Designing a nanobody against a FeoA-like protein

The target is a ferrous iron transporter FeoA-like domain-containing protein from Actinomycetes. The site is a surface of strands and loops, with a hydrophobic patch and an acidic stretch near the C-terminus.

Target sequence: MNALSLAKAPIGQPLTLVRAEGTPESCRRLSALGIRRGAQVLLMHTTAGGGRVMQVAGSRIALDRSMLGKLFVEPAPCDDDLGGTAA

Starting nanobody (VHH): EVQLVESGGGVVQPGRSLRLSCAASGFSVSDSFMHWVRQAPGKGLEWIGNINPGGSTEYNPSLKSLVTISRDDSTNTLYLQMNSLRAEDTAIYYCARISFDSKTGRFRRYWGKGTLVTVSS

Computed backbone of the complex, before any changes:
């Protein structure tokens, strides 16, 4: 199971952040926004210029393409409500 | 209360088209990531595609030429159009909603009960 760059990861599927590359400063800023190892994210859409908007916790955060290329994710387990019983 | 109810399944002849519906209640389809997934007999779940809140779609590359996802915000309904159906498209088709649960810090996936499509002469 290989980690994917967040720039190339699928939109609309829950993901877990497993690695962040970059300066200690940039990693600190990301962590303050909830973007840290173990965080679950959901990519919402791609913006012009190759950036993406993602949901992290209860917030939507836009990251540019350069920053997305430094973040790595895997598919996340999520809680399933199966077959009409979840309603 | 979140509910997803698929309909439009049945027996169809090979080569025909079929449109499935997913009637949603308890949330707005325009505010959520919505997915279509299918499960053929004896096989695992196969992702078909999704539609984001802004209306943009993505598809499984192996199915991309055969399917179209759309929605009608006024009736709160998600659709799956399938064309040129073949026997291997026989499956139970589910719609699914993904939303974030702030209490657990995890995403939750809500499923419908599914609608059976049988492609048979």
């Amino acid at each position: 199971m290989n980690a994917l760059s967040l720039a190339k990861a699928p939109i609309g599927q829950p993901l877990t952040l497993v690695r962040a590359e970059g300066t200690p400063e940039s990693c600190r800023r990301l962590s303050a926004l909830g973007i840290r190892r173990g965080a679950q994210v959901l990519l919402m859409h791609t913006t012009a210029g190759g950036g993406r908007v993602m949901q992290v916790a209860g917030s939507r955060i836009a990251l540019d393409r350069s920053m997305l290329g430094k973040l790595f994710v895997e598919p996340a387990p999520c809680d399933d409500d199966l077959g009409g019983t979840a309603a | 209360e979140v509910q997803l109810v698929e309909s439009g399944g049945g027996v169809v002849q090979p080569g025909r088209s079929l449109r499935l519906s997913c009637a949603a209640s308890g949330f707005s389809v325009s505010d959520s990531f919505m997915h279509w997934v299918r499960q053929a007999p004896g096989k695992g779940l196969e992702w078909i595609g999704n539609i984001n809140p802004g209306g943009s779609t993505e598809y499984n590359p192996s199915l991309k030429s055969l399917v179209t996802i759309s929605r009608d915000d006024s009736t709160n309904t998600l659709y799956l159009q399938m064309n040129s159906l073949r026997a291997e498209d026989t499956a139970i088709y589910y719609c699914a909603r993904i939303s974030f649960d702030s209490k657990t810090g995890r995403f939750r996936r809500y499923w419908g009960k599914g609608t059976l499509v049988t492609v048979s002469s």

Every structure and every verdict on binding here comes from computation, not experiment. Numbering runs sequentially along each chain, without an antibody scheme.

At the start, the binder's CDR1 and CDR2 meet target I11, G12, L42 and M44, while CDR3 covers target P14 and Q40 and runs along the acidic D79 to D81. Each trial mutates the baseline, the best binder design so far, which stays unchanged unless the variant beats it.

1. What does F33N+F107N do? F33 in CDR1 rests on target I11, G12, L42 and M44, and F107 in CDR3 on target P14, Q40, V41, L42 and Q55. Result: Computed binding goes down, and the binder cannot be placed reliably. Small polar asparagines probably cover this largely hydrophobic surface poorly, though the two effects cannot be separated.

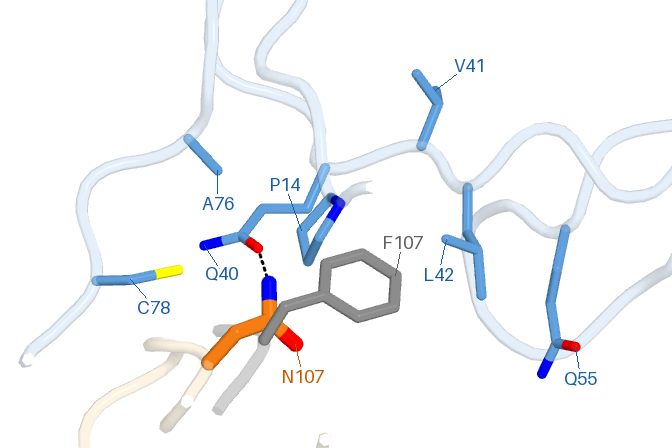
F107N near target P14, Q40, V41 and L42, with the old side chain gray, the new one orange and target residues blue. Only one of the repeated predictions is pictured each time, with dashes for its possible hydrogen bonds; the text goes by what most predictions agree on, which may be fewer bonds.

2. How does G54E+S56Y fare, at two CDR2 positions with no steady hold on the target? Result: The variant is a better predicted binder and becomes the baseline. E54 forms a salt bridge with target R60, and Y56 lies against target H45, while some CDR3 contacts rearrange. The longer side chains likely extend the interface through charge pairing and ring packing; either or both may account for the gain.

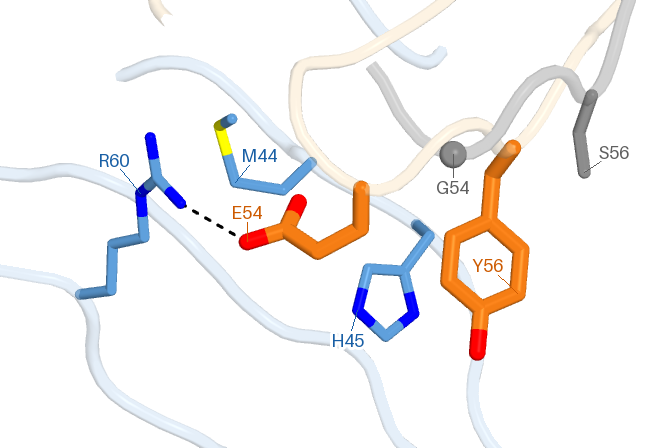
G54E+S56Y with target M44, H45 and R60.

3. In CDR3, F100 now leans on target Q40, and R108 on target D79. What follows from F100A+R108Y? Result: This design is expected to be a weaker binder. Y108 still meets target D79, but A100 only grazes target Q55. Lost packing at 100, or lost positive charge beside the acidic stretch, could explain the decline.

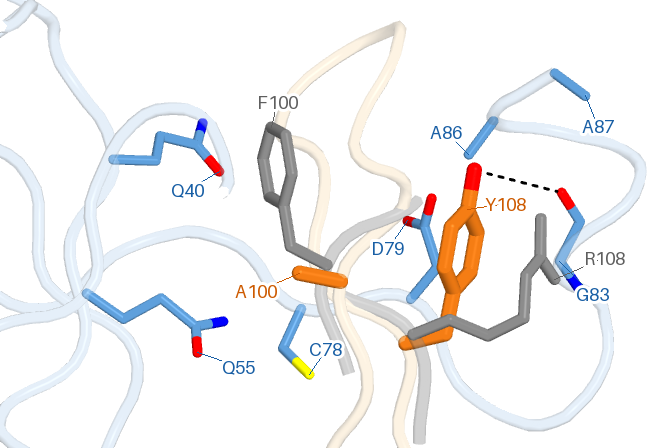
F100A+R108Y with target Q40, Q55 and D79.

4. What happens with F33M+R106Y, given that F33 sits on the target's hydrophobic patch and R106 in CDR3 makes a salt bridge with target D79? Result: Computed binding drops sharply, and no dependable complex emerges. Methionine is hydrophobic but lacks the flat ring, and tyrosine cannot pair charges with aspartate, so both may contribute.

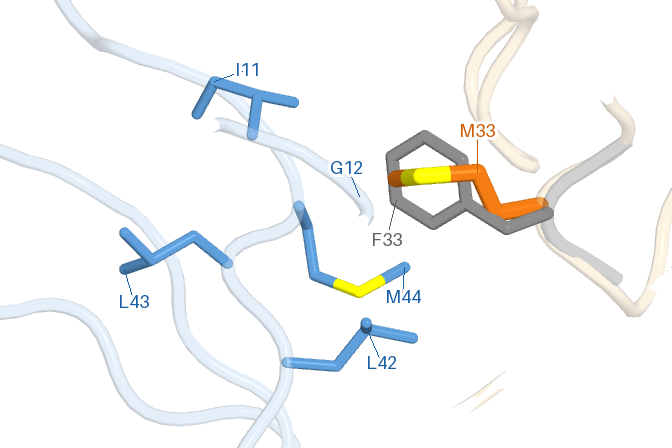
F33M laid onto the earlier design's pose, near target I11, G12, L42 and M44.

5. N52 in CDR2 hydrogen bonds to the backbone of target M44, and I98 in CDR3 touches target P14. How does N52S+I98V compare? Result: Computed binding goes up, and both mutations carry forward. V98 keeps the proline contact, while S52 loses the hydrogen bond and only brushes target M44. The contacts do not explain the gain.

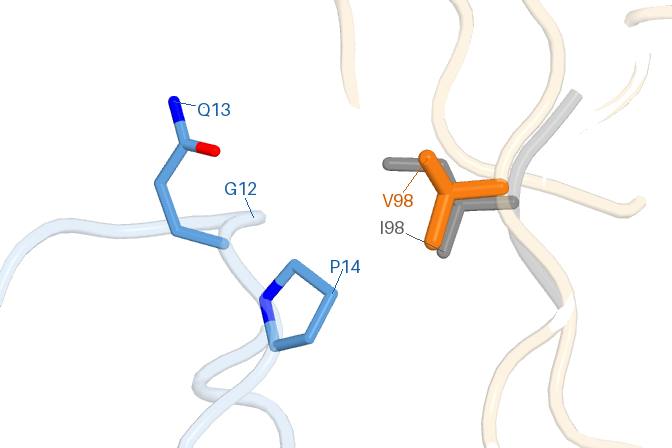
I98V beside target G12, Q13 and P14.

6. What is the effect of E54I+E58M in CDR2, where E54 pairs with target R60 and E58 lies against target I11? Result: The variant is a much poorer predicted binder, with no trustworthy placement. Isoleucine cannot form the salt bridge, a plausible cause, although removing the charge at 58 may also matter.

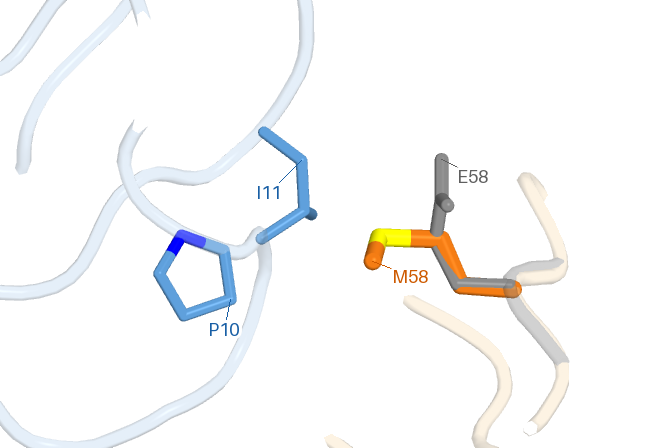
E58M laid onto the earlier design's pose, near target P10 and I11.

7. In CDR3, G105 skims target Q40, and R106 pairs with target D79. What does G105L+R106Y bring? Result: Computed binding falls steeply. L105 hardly engages target Q40, and Y106 settles against that glutamine, leaving the aspartate. The binder shifts: Y56 parts from target H45, and F107 loses its backbone hydrogen bond with target D79. The salt bridge, glycine's flexibility or both may help position the loop.

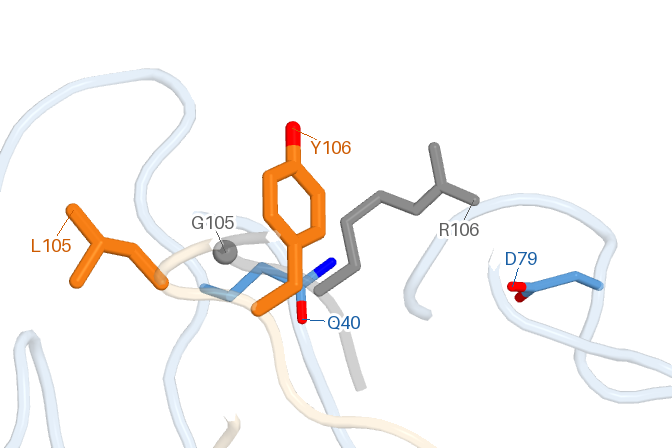
G105L+R106Y with target Q40 and D79.

8. How does the design respond to S52Y+R108K? S52 just reaches target M44, and R108 has a salt bridge with target D79 in this baseline. Result: It is expected to be a far weaker binder, and its position on the target is uncertain. Lysine keeps the charge, so crowding by tyrosine at 52 is a reasonable suspect, but arginine's reach and hydrogen bonding could count too.

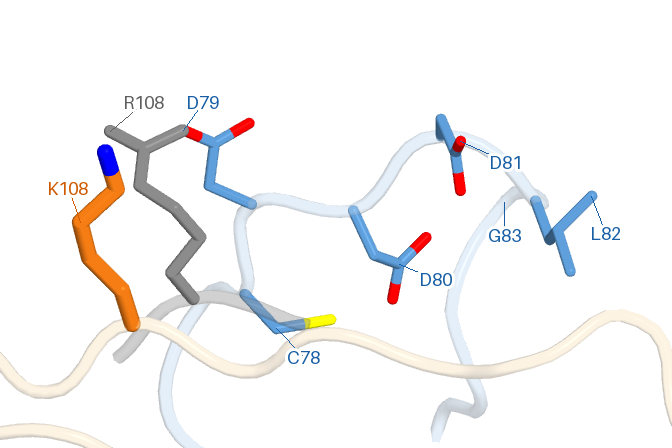
R108K beside target residues C78 to G83.

9. What about S52F+E54G, which changes the serine near target M44 and the glutamate paired with target R60? Result: Computed binding goes far down, leaving no reliable model of the complex. Glycine cannot make the salt bridge, yet the starting design had a defined pose with G54. That suggests the ring at 52 also fits badly.

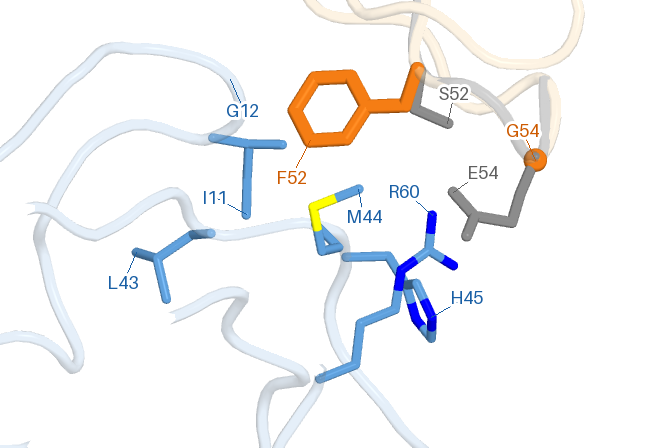
S52F+E54G laid onto the earlier design's pose, near target M44, H45 and R60.

10. F33 covers target I11, G12, L42 and M44, while Y56 rests on target H45. Where does F33L+Y56T lead? Result: A much poorer predicted binder emerges, without a convincing pose. Both rings give way to smaller, branched side chains, which may be unable to cover the same surfaces.

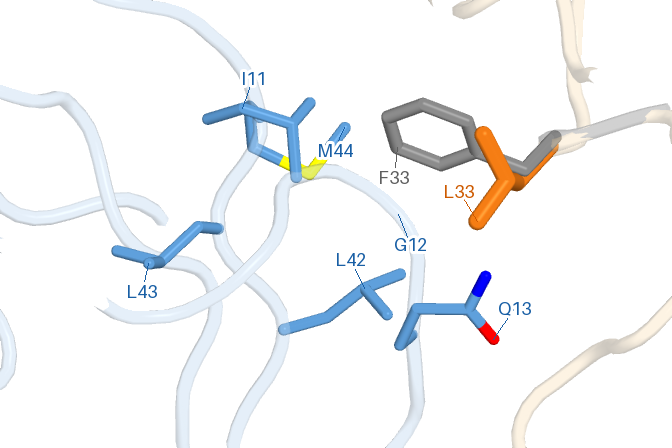
F33L laid onto the earlier design's pose, near target I11, G12, L42 and M44.

11. What comes of G105Y+F107S? G105 lightly touches target Q40, and F107 nestles among target P14, Q40, V41, L42 and C78. Result: Computed binding goes down. Y105 packs against target A39 and Q40. S107 keeps target P14, C78 and the backbone hydrogen bond with D79, but no longer reaches Q40, V41 or L42. The added packing at 105 apparently does not replace the ring at 107.

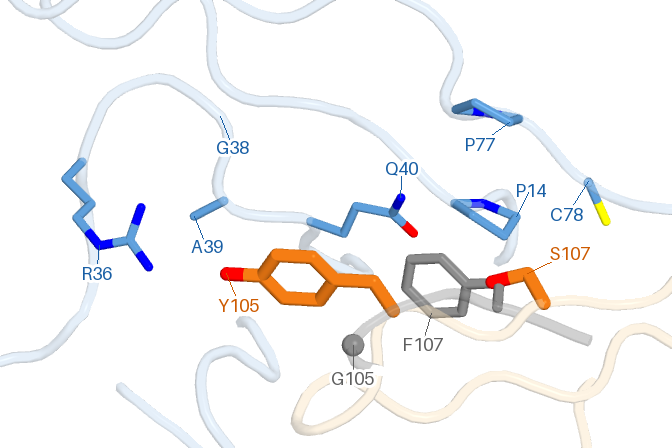
G105Y+F107S with target P14, A39, Q40 and C78.

12. With F33 on the target's hydrophobic patch and R108 paired with target D79, how does F33W+R108T perform? Result: The variant is expected to bind far more weakly, and no clear binding arrangement is found. Tryptophan may be too large for the space at 33, while threonine gives up the salt bridge; either could be responsible.

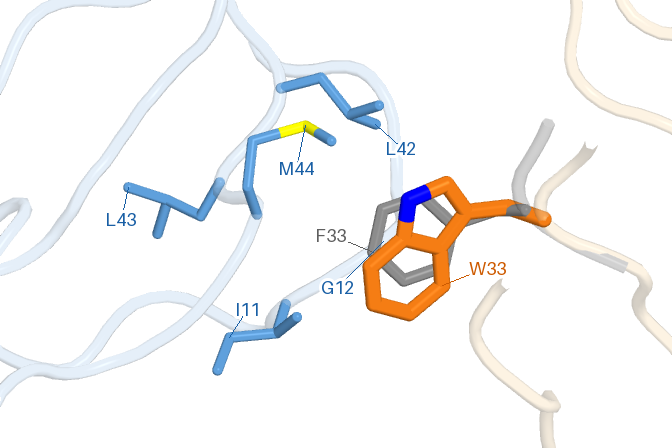
F33W with target I11, G12, L42, L43 and M44.

13. F33Y+F100Y adds a hydroxyl to the ring on the target's hydrophobic patch and to the ring against target Q40. What is the outcome? Result: Computed binding declines greatly, and the pose is unresolved. Burying a polar group at 33 may be costly. Every substitution there so far accompanies a loss, suggesting a close fit for phenylalanine, though each comes with a second mutation.

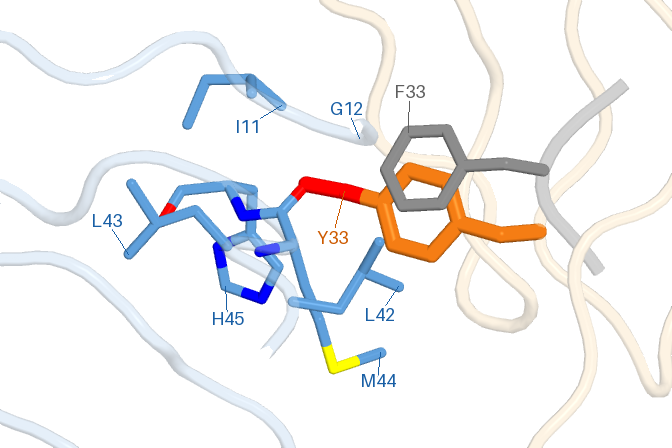
F33Y with target I11, G12, L42 and M44.

14. What does H35F+Y56R change, when H35 in CDR1 hydrogen bonds to the backbone of target G12 and Y56 lies on target H45? Result: This is a far poorer predicted binder, too uncertain in placement to show new contacts. Phenylalanine's side chain cannot make that hydrogen bond, and arginine may suit the target histidine less well than an aromatic ring does.

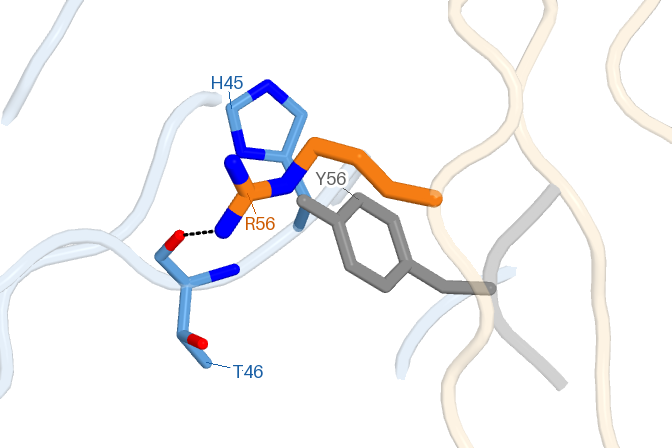
Y56R beside target H45 and T46.

15. S28 in CDR1 makes no lasting target contact, and F100 presses on target Q40. How does S28G+F100L turn out? Result: The design is expected to be a stronger binder and becomes the baseline. G28 stays off the interface, and L100 keeps the contact with target Q40, so a ring seems unnecessary there. These unchanged contacts leave the improvement unexplained.

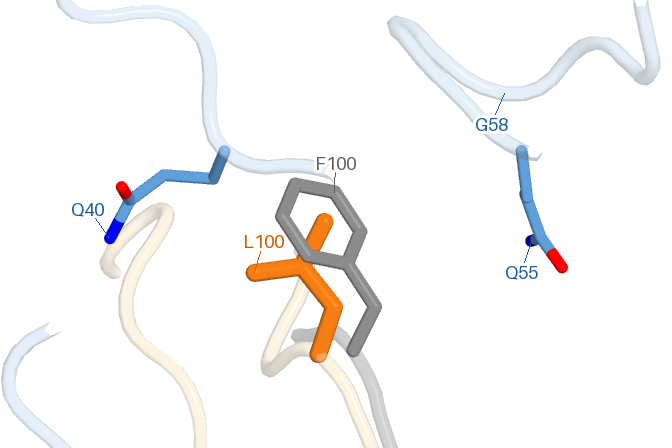
F100L with target Q40, Q55 and G58.

16. What happens with G105H+F107Y? G105 grazes target Q40, and F107 contacts target P14, Q40, V41, L42, A76 and C78. Result: Computed binding goes down. H105 scarcely meets target Q40. Y107 gains a hydrogen bond to target Q55 but loses target A76 and C78, and the binder's framework W111 loses its hold on target D80. The hydroxyl may draw the ring out of position, or replacing glycine may strain the loop.

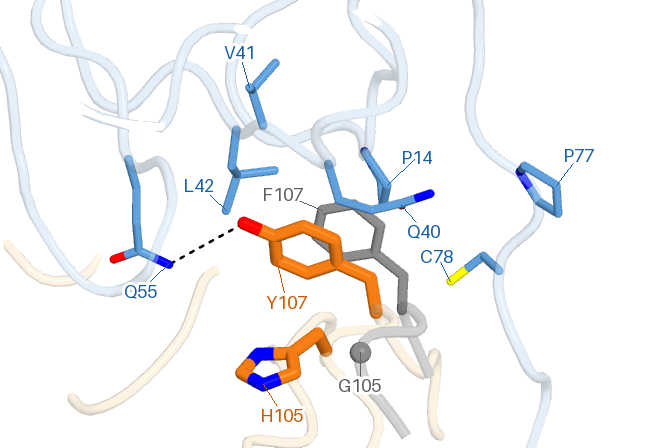
G105H+F107Y with target P14, Q40, L42, Q55 and C78.

The best design overall comes from trial 15 and carries S28G+N52S+G54E+S56Y+I98V+F100L. It is a far better predicted binder than the start, with moderate confidence in its modelled interface.

Final sequence: EVQLVESGGGVVQPGRSLRLSCAASGFGVSDSFMHWVRQAPGKGLEWIGNISPEGYTEYNPSLKSLVTISRDDSTNTLYLQMNSLRAEDTAIYYCARVSLDSKTGRFRRYWGKGTLVTVSS

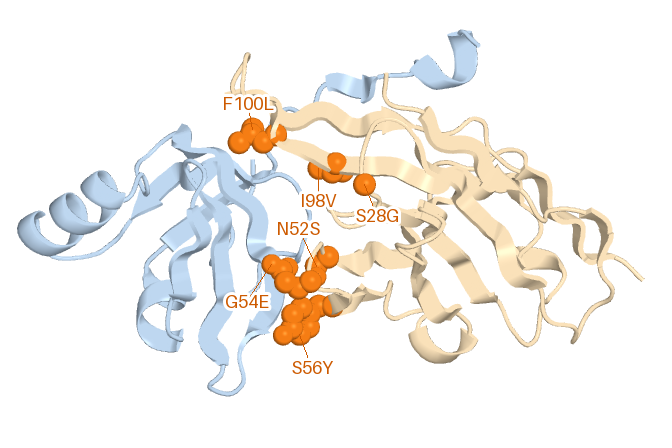
The whole final complex, with the target pale blue, the binder pale orange and side chains that differ from the start as orange spheres.

For this target, the predictions favor phenylalanine at binder positions 33 and 107, the first over target I11, G12 and M44, the second among target P14, V41, L42 and C78. They also favor complementary charges: binder E54 opposite target R60, and binder R106, R108 and R109 along target D79 to D81. Binder Y56 supplies a ring against target H45, while aliphatic V98 and L100 suffice against target P14 and Q40.

Hydrogen bonds complete the modelled interface. Binder H35 and N50 reach the backbone of target G12 and I11, and the backbones of binder F107, R109 and W111 pair with the acidic stretch.

The predictions argue against replacing either phenylalanine, even with tyrosine, removing the paired charges, putting a ring at binder position 52, or exchanging binder G105 for a bulky residue. Because every trial changes two residues, each of these single-position preferences remains an inference.